The starting design is a 64-residue minibinder that lays its β-strands against those of its target, Craniofacial development protein 2-like from Nicotiana.

Target sequence: MVIKLVVGGFTLNIISAYAPQAGMDEEVKRHFWEDLDEMVRGIPHTEKLFIGGDFNGHIGTTSRGYDDVHGGFGFGDRNGGGTYLLDFARAFDLMIANSSFPKKREHLVTFRSSVGETQIDYLLCKKSDRGLCTDCKVISSENLSTLHRLLVMDHEIMRKRRKRTMYSQHRINWGA

Starting binder: MSYLRVELERLSEDTKRLRVVEADEKGNPLTNPIDIDITEKDGKIKVTIYFPSKPQTLKVVVYL

Here is the predicted structure of the unmutated complex.
């Protein structure tokens, strides 16, 4: 799902994603990533972008080979689904917010079942907005399954209080 | 057939919640919502996004 908000003179694009499980056919996985790629390419570079959801992949505990998008914090071992996510983030100059804050392992887990705990849910934002992302945390969900924990991102922006002076369309641009 | 249900609620003097959920033809939720809290205070805007585990496929534009 894609939500476009216009607030405080900013445009925010919020994408909620649900990737196929790791055991699905490669064609199904490829279609998911192609659809997500198309959505993001349709978003102007001047707008904010937040992507969150279940990616059914493991980015692992280290940033090895992906220092540009993986902040060095994670859980478990990297797998193929995690590599797809890391490649996607690199292609669009995004960072993985879950990997960018020093948290204890109990705060990195996003999925908990009777069998075990893992990290499969991630939040992504533009690298250029890293300074505006003030927190990324995991909380208990009141409205979600007990198997998944809720991801929350706090992002601070300054309201645009003044419009730039616009030149009239009747003005003629003199060559330099 | 399903519908997009979009709700705007004032949570406090400074905070509004936008809730987006897929619903049936009677308006009953089919999925967990995406909640987006917008707090405006002292010239700052804080955006808090609550991402569910079951995403929706709909697109919406909202002006606040």
């Amino acid at each position: 799902m894609v939500i476009k908000l216009v607030v405080g003179g900013f445009t925010l694009n919020i994408i909620s994603a649900y990737a196929p499980q790791a055991g699905m056919d490669e064609e199904v996985k490829r279609h998911f990533w192609e659809d997500l790629d198309e959505m993001v390419r349709g978003i102007p570079h001047t707008e904010k972008l937040f992507i969150g959801g279940d990616f059914n992949g493991h980015i692992g505990t280290t940033s090895r080979g992906y220092d540009d998008v993986h902040g060095g914090f994670g859980f478990g071992d990297r797998n193929g689904g995690g590599t797809y996510l890391l490649d996607f983030a690199r292609a669009f100059d995004l960072m993985i917010a879950n990997s960018s804050f020093p948290k204890k392992r109990e705060h990195l887990v996003t999925f908990r079942s009777s069998v075990g705990e893992t990290q499969i849910d991630y939040l992504l934002c533009k690298k250029s907005d890293r300074g505006l992302c003030t927190d990324c945390k995991v909380i208990s969900s009141e409205n979600l399954s007990t198997l998944h924990r809720l991801l929350v991102m706090d992002h601070e922006i300054m309201r645009k209080r003044r419009k730039r002076t616009m030149y009239s369309q009747h003005r003629i641009n003199w060559g330099a | 057939m399903s519908y997009l249900r979009v709700e705007l609620e004032r949570l406090s003097e400074d905070t509004k919640r936008l809730r987006v959920v897929e619903a049936d033809e009677k308006g009953n939720p089919l999925t967990n919502p995406i909640d987006i809290d917008i707090t405006e205070k002292d010239g700052k805007i804080k955006v808090t996004i609550y991402f569910p585990s079951k995403p929706q496929t709909l697109k919406v534009v909202v002006y606040l």

The binder's fourth strand sets I45, V47, I49 and F51 against a hydrophobic surface that includes the target's V7, L12, I14 and L123. Its fifth strand forms backbone hydrogen bonds with the target's V2 and K4, while its second and third strands cover the target's M1 and I3. All structures and shifts in binding here are computed, with none measured. Each step alters the best design so far, the incumbent.

What happens with V21F/V61T, in the second and fifth strands? Predicted affinity is lower. Binder V21 has no steady partner, and V61 rests on the target's K4. The variant cannot be placed reliably, so contacts offer no explanation, and the starting design stays.

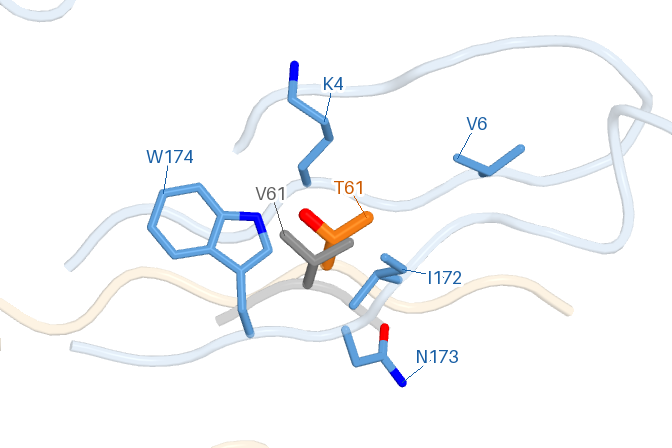
V61T near the target's K4 and V6, with the old side chain gray, the new one orange and target residues blue. The close-ups each come from a single predicted structure, whose polar contacts are dashed; the description keeps to bonds found in a majority of the models.

How does K46N fare in the fourth strand? The calculation disfavors it. The lysine lies against the target's D154, so a positive charge may be useful beside that acid. This is only an inference, since the asparagine variant has no trustworthy pose.

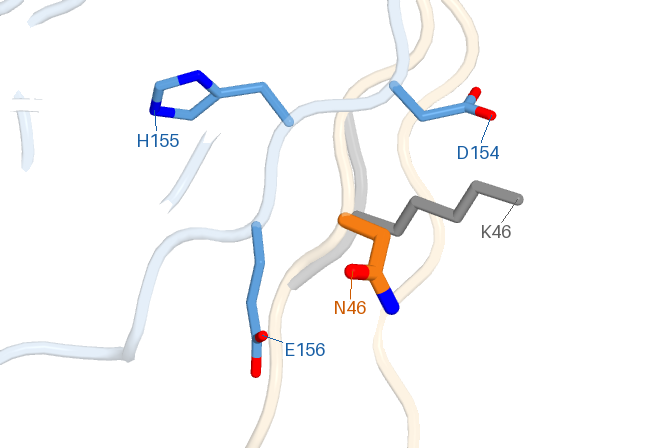
K46N beside the target's D154, H155 and E156.

What about I45L, one position earlier? Predicted affinity is about the same, and the change is not kept. Isoleucine touches the target's V7 and I157. In a shifted pose, leucine still meets the first and forms a backbone hydrogen bond with the second, suggesting that an equally large hydrophobic side chain can serve here.

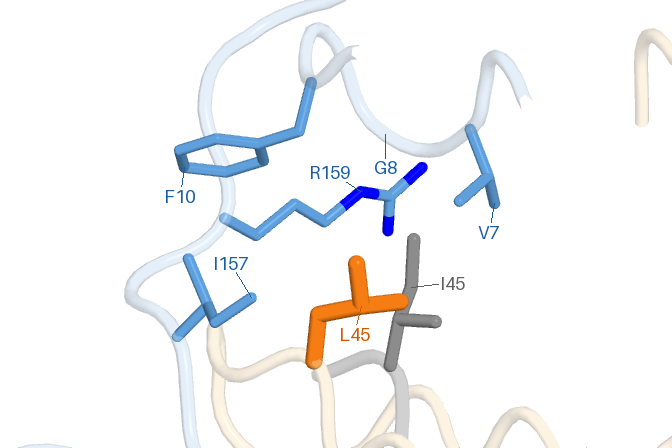
I45L among the target's V7, F10 and I157.

Where does L58G/V61T lead? It is strongly favored by the calculation and becomes the incumbent. In the loop before the fifth strand, L58 only grazes the target's M1 and V2, whereas glycine makes a backbone hydrogen bond with that V2. Threonine keeps valine's contact with the target's K4, and binder L4, Y50 and K59 gain contacts, though I34 and I45 each give some ground. Glycine's flexibility may let the strand pairing extend, but its effect is not isolated.

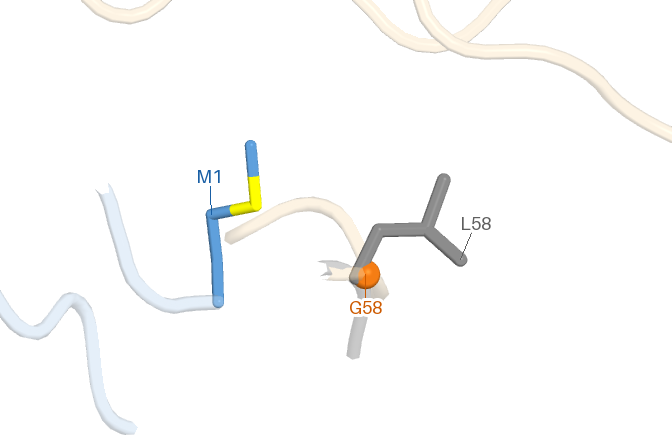
L58G next to the target's M1.

Does K44M, early in the fourth strand, make a difference? The calculation is indifferent, so the incumbent stands. Lysine leans on the target's M158 and methionine on the target's E156, apparently an even trade between long, flexible side chains.

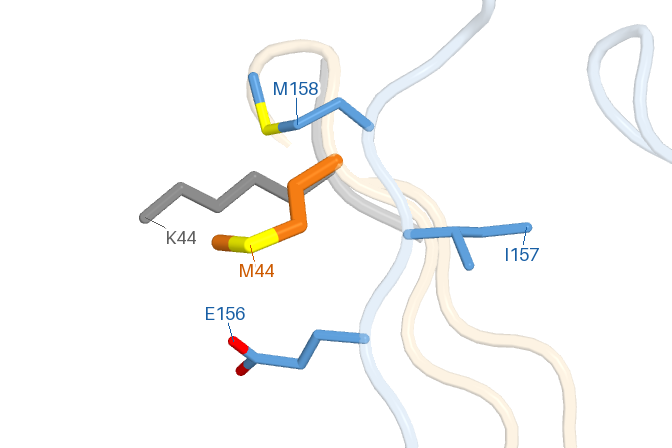
K44M alongside the target's E156, I157 and M158.

What does T48E do in the middle of that strand? Predicted affinity is much lower. Threonine hydrogen-bonds to the target's D154, while glutamate finds no lasting partner. The pose shifts, and binder I45 and K46 lose contacts too. Replacing a short hydrogen-bond donor with an acid probably sets up repulsion with the aspartate.

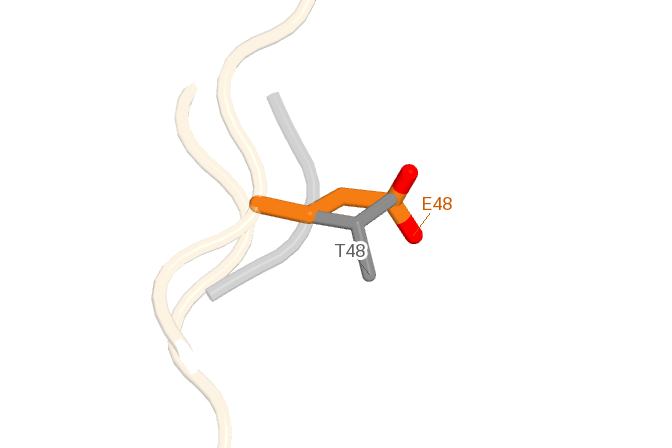
T48E with the old binder laid onto the new pose and no target residue close enough to draw.

How about V47N/V62L, in the fourth and fifth strands? The pair is disfavored by the calculation. Both positions keep their backbone hydrogen bonds, but position 47 loses its packing against the target's L12, and position 62 against the target's L5. Asparagine may be too polar and leucine the wrong shape, and either could account for the drop.

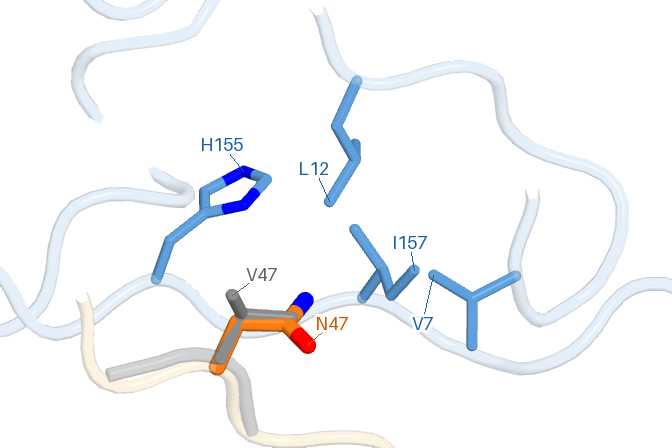
V47N facing the target's V7, L12, H155 and I157.

And V47Y/V60E, on the same two strands? Predicted affinity falls sharply. Binder V47 and V60 sit on the target's L12 and I3, respectively, while their backbones pair with target strands. No dependable pose emerges for the variant, but a bulky ring and a charge are both plausible misfits at these hydrophobic sites.

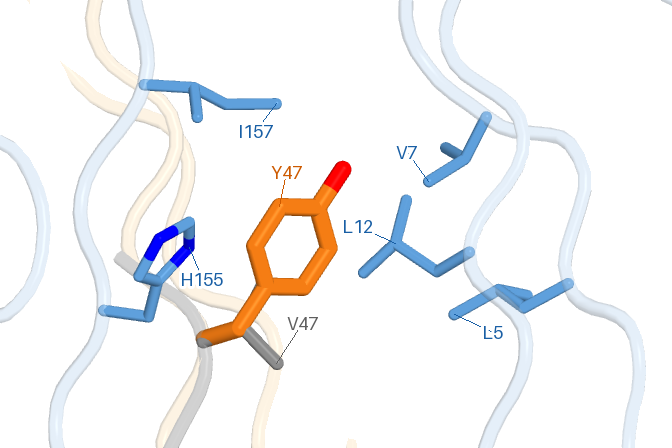
V47Y with the target's L5, V7, L12, H155 and I157.

What comes of I38M/F51L, in the third and fourth strands? The calculation strongly disfavors it. Methionine preserves isoleucine's contact with the target's L5. The phenylalanine ring, however, spans the target's I14, I51, G52 and L123, and leucine reaches only G52 of these, though its backbone bond survives. An underfilled hydrophobic patch is the likelier cause, although the changes are not tested apart.

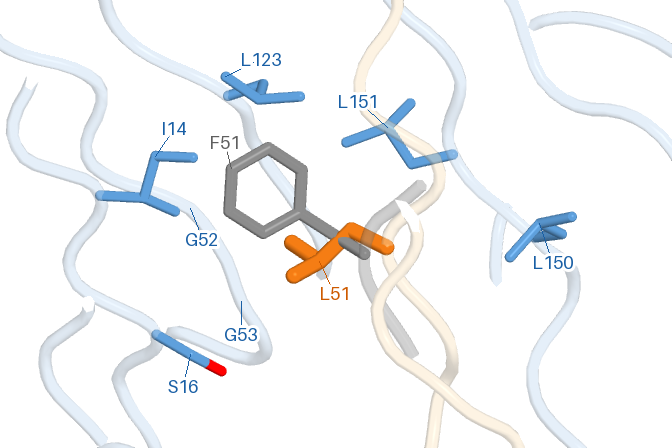
F51L amid the target's I14, G52, L123 and L151.

How does the fourth strand take V47R/Y50Q? Predicted affinity is lower. The binder adopts a different pose, with arginine at the target's M1, where valine had met the target's L12 and H155. Glutamine holds none of tyrosine's contacts with the target's I139, L150 and V152. These polar replacements seem poorly suited to the largely nonpolar surfaces around this strand.

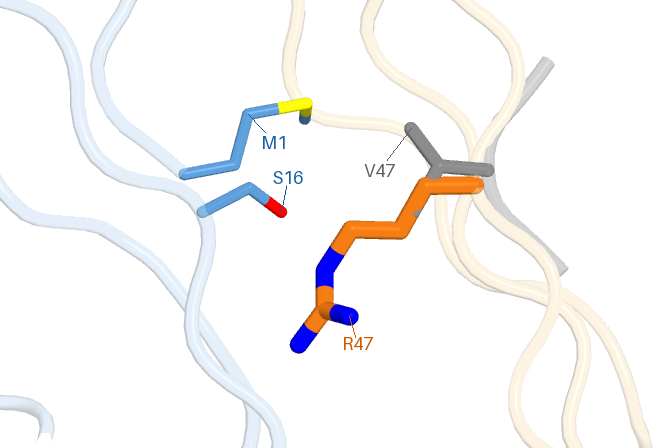
V47R near the target's M1 and S16, with the old binder laid onto the new pose.

What is the effect of L18F, in the second strand? It is heavily disfavored by the calculation. Leucine only brushes the target's L5, and the variant's placement is uncertain, so the contacts do not explain the loss. One possibility is that the larger ring disturbs the binder's own packing.

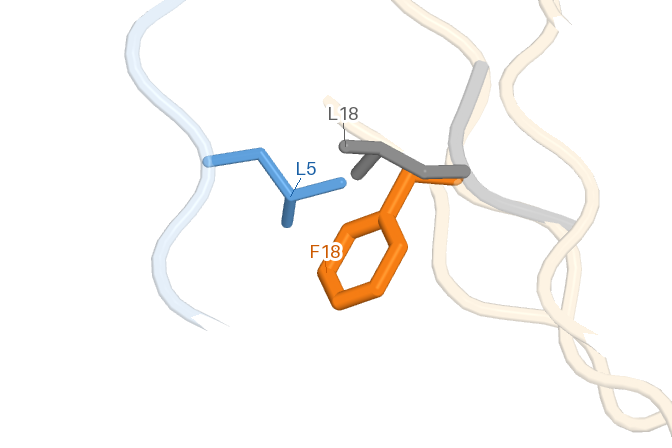
L18F near the target's L5, with the variant laid onto the earlier design's pose.

What if V21F comes alone? Predicted affinity is higher, and the change joins L58G/V61T in the incumbent. Where valine has no steady contact, phenylalanine skims the target's M1, and elsewhere binder I45 picks up the target's G8. These small differences hardly explain the gain. V21F/V61T is disfavored in the first step, without G58, so the surrounding sequence appears to matter.

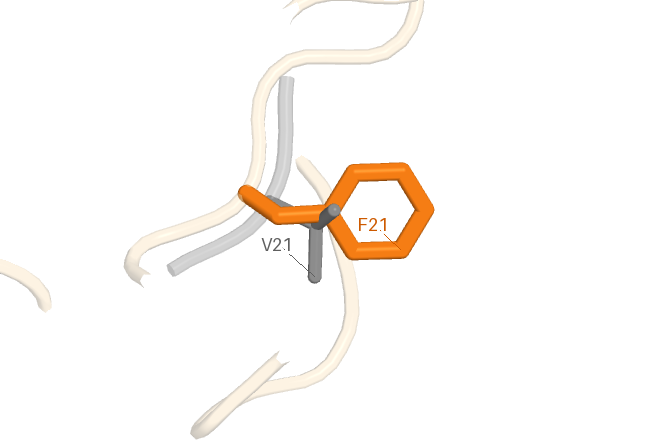
V21F, with no target residue near enough to be drawn.

Where does E22N/K54E leave the design? The calculation favors it, and both changes are carried forward. Second-strand position 22 stays at the fringe of the target's M1, while loop position 54 goes from no stable contact to a light touch on the target's S16 and Y18. Binder S53 and Q56 gain hydrogen bonds to the target's D121 and S16, respectively, as binder L4 and I34 leave the target's M1. A better-seated loop may be the reason, but neither change can claim it alone.

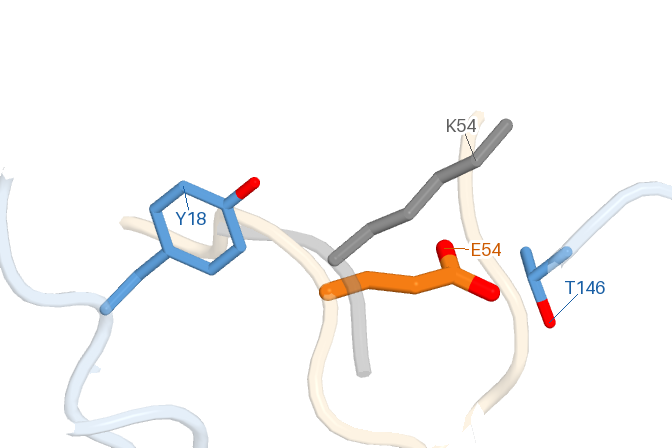
K54E near the target's Y18 and T146.

Does V47I/S53N move the prediction? Computed affinity is essentially unchanged, and the incumbent remains. Isoleucine keeps valine's contacts with the target's L12 and H155. In the loop, asparagine trades serine's hydrogen bond to the target's D121 for one to the backbone of the target's R149. Each replacement preserves the original's chemical character, which may be why the pair is tolerated.

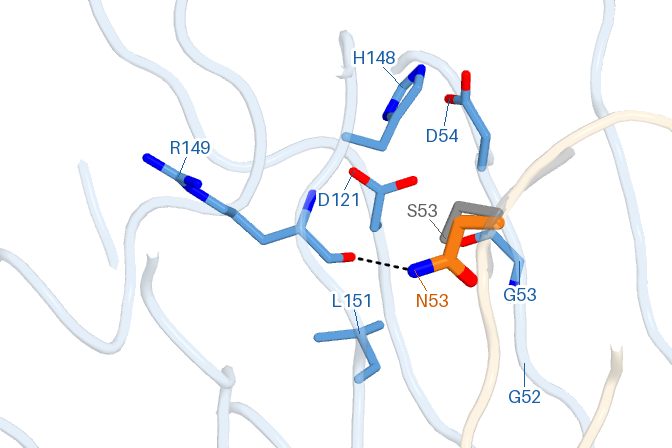
S53N among the target's G53, D121, R149 and L151.

What follows from Y50M/L64R? Predicted affinity drops. Of tyrosine's partners on the target, I139, L150 and V152, methionine retains only the last. At the binder's C-terminus, arginine keeps the backbone bond to the target's V6 but loses leucine's packing against the target's L5 and V7. Lost hydrophobic contact at either site could be responsible.

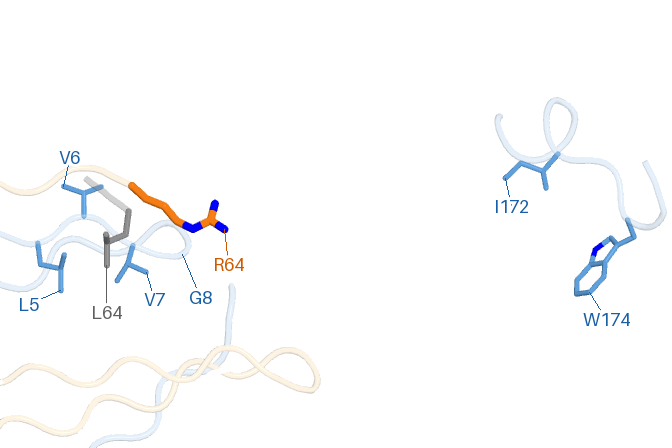
L64R beside the target's L5, V6 and V7.

How does I34V/E54Q compare? The calculation rates it about level, so it is not adopted. In the third strand, the shorter valine keeps the target's I3 but no longer reaches the target's S16. Glutamine sits as loosely by the target's S16 and Y18 as glutamate does, suggesting that binder position 54 does not need a negative charge.

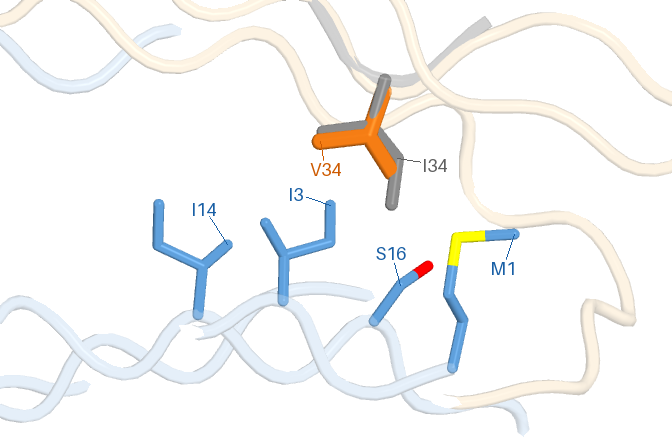
I34V with the target's M1, I3, I14 and S16.

What happens under N22L/I45V? Predicted affinity is far lower. Position 22 loses its faint contact with the target's M1. Valine keeps the backbone bond to the target's I157 and settles against that residue, leaving isoleucine's partners, target G8 and R159. Binder Q56 also loses its hydrogen bond to the target's S16. Shorter reach at position 45 would fit the earlier tolerance of leucine there, but N22L may contribute as well.

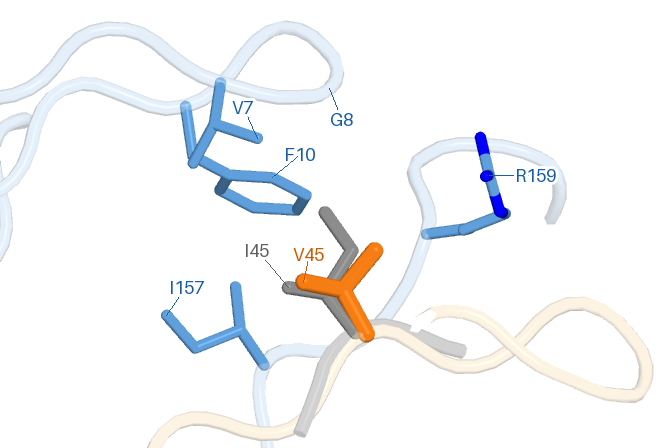
I45V near the target's G8, I157 and R159.

And P55W/G58S, both in the loop between the fourth and fifth strands? The calculation disfavors it by a wide margin. Proline rests on the target's Y18, and glycine bonds to the backbone of the target's V2. The variant sits differently, with tryptophan lacking a steady partner and serine against the target's L123. The loop's shape may depend on proline's rigidity, glycine's freedom or both.

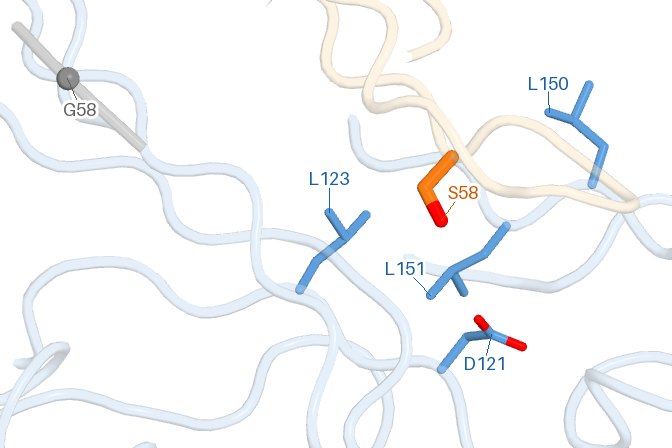
G58S near the target's D121, L123, L150 and L151, with the old binder laid onto the new pose.

The best design overall carries V21F/E22N/K54E/L58G/V61T. Its predicted affinity is much higher than that of the start, and its interface is modelled with confidence.

Final binder: MSYLRVELERLSEDTKRLRVFNADEKGNPLTNPIDIDITEKDGKIKVTIYFPSEPQTGKVTVYL

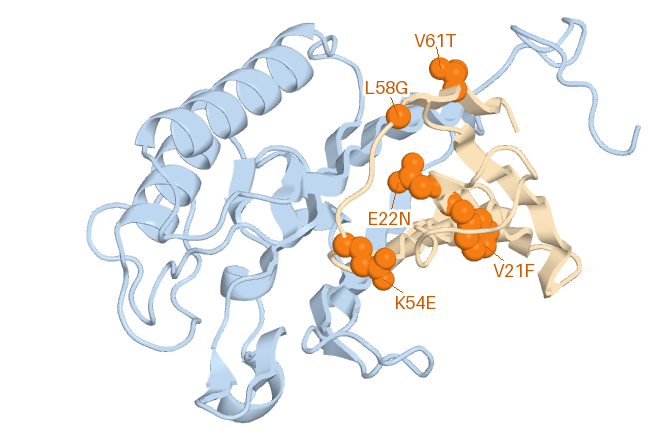
The whole final complex, with the target pale blue, the binder pale orange and side chains that differ from the start as orange spheres.

For this target, the predictions favor a binder that pairs backbones along two edges, its fourth strand with the target's L151 to I157 and its fifth with the target's V2 to V6. They also favor well-fitted hydrophobic side chains along those strands: aromatic rings at binder positions 50 and 51, valine or isoleucine at 47, isoleucine or leucine at 45, valines at 60 and 62, and leucine at 64. Beside the target's D154, they prefer lysine at 46 and a hydrogen-bonding threonine at 48. The preferred connecting loop has a small polar residue at 53, proline at 55 and glycine at 58, and with that loop, phenylalanine is favored at 21.

The predictions argue against an acid at binder position 48, asparagine at 46 and phenylalanine at 18, each tested alone. With less certainty, because the evidence comes from paired changes, they also discourage polar or bulky residues at 47, charges at 60 or 64, removing the rings at 50 or 51, and replacing the loop's proline and glycine.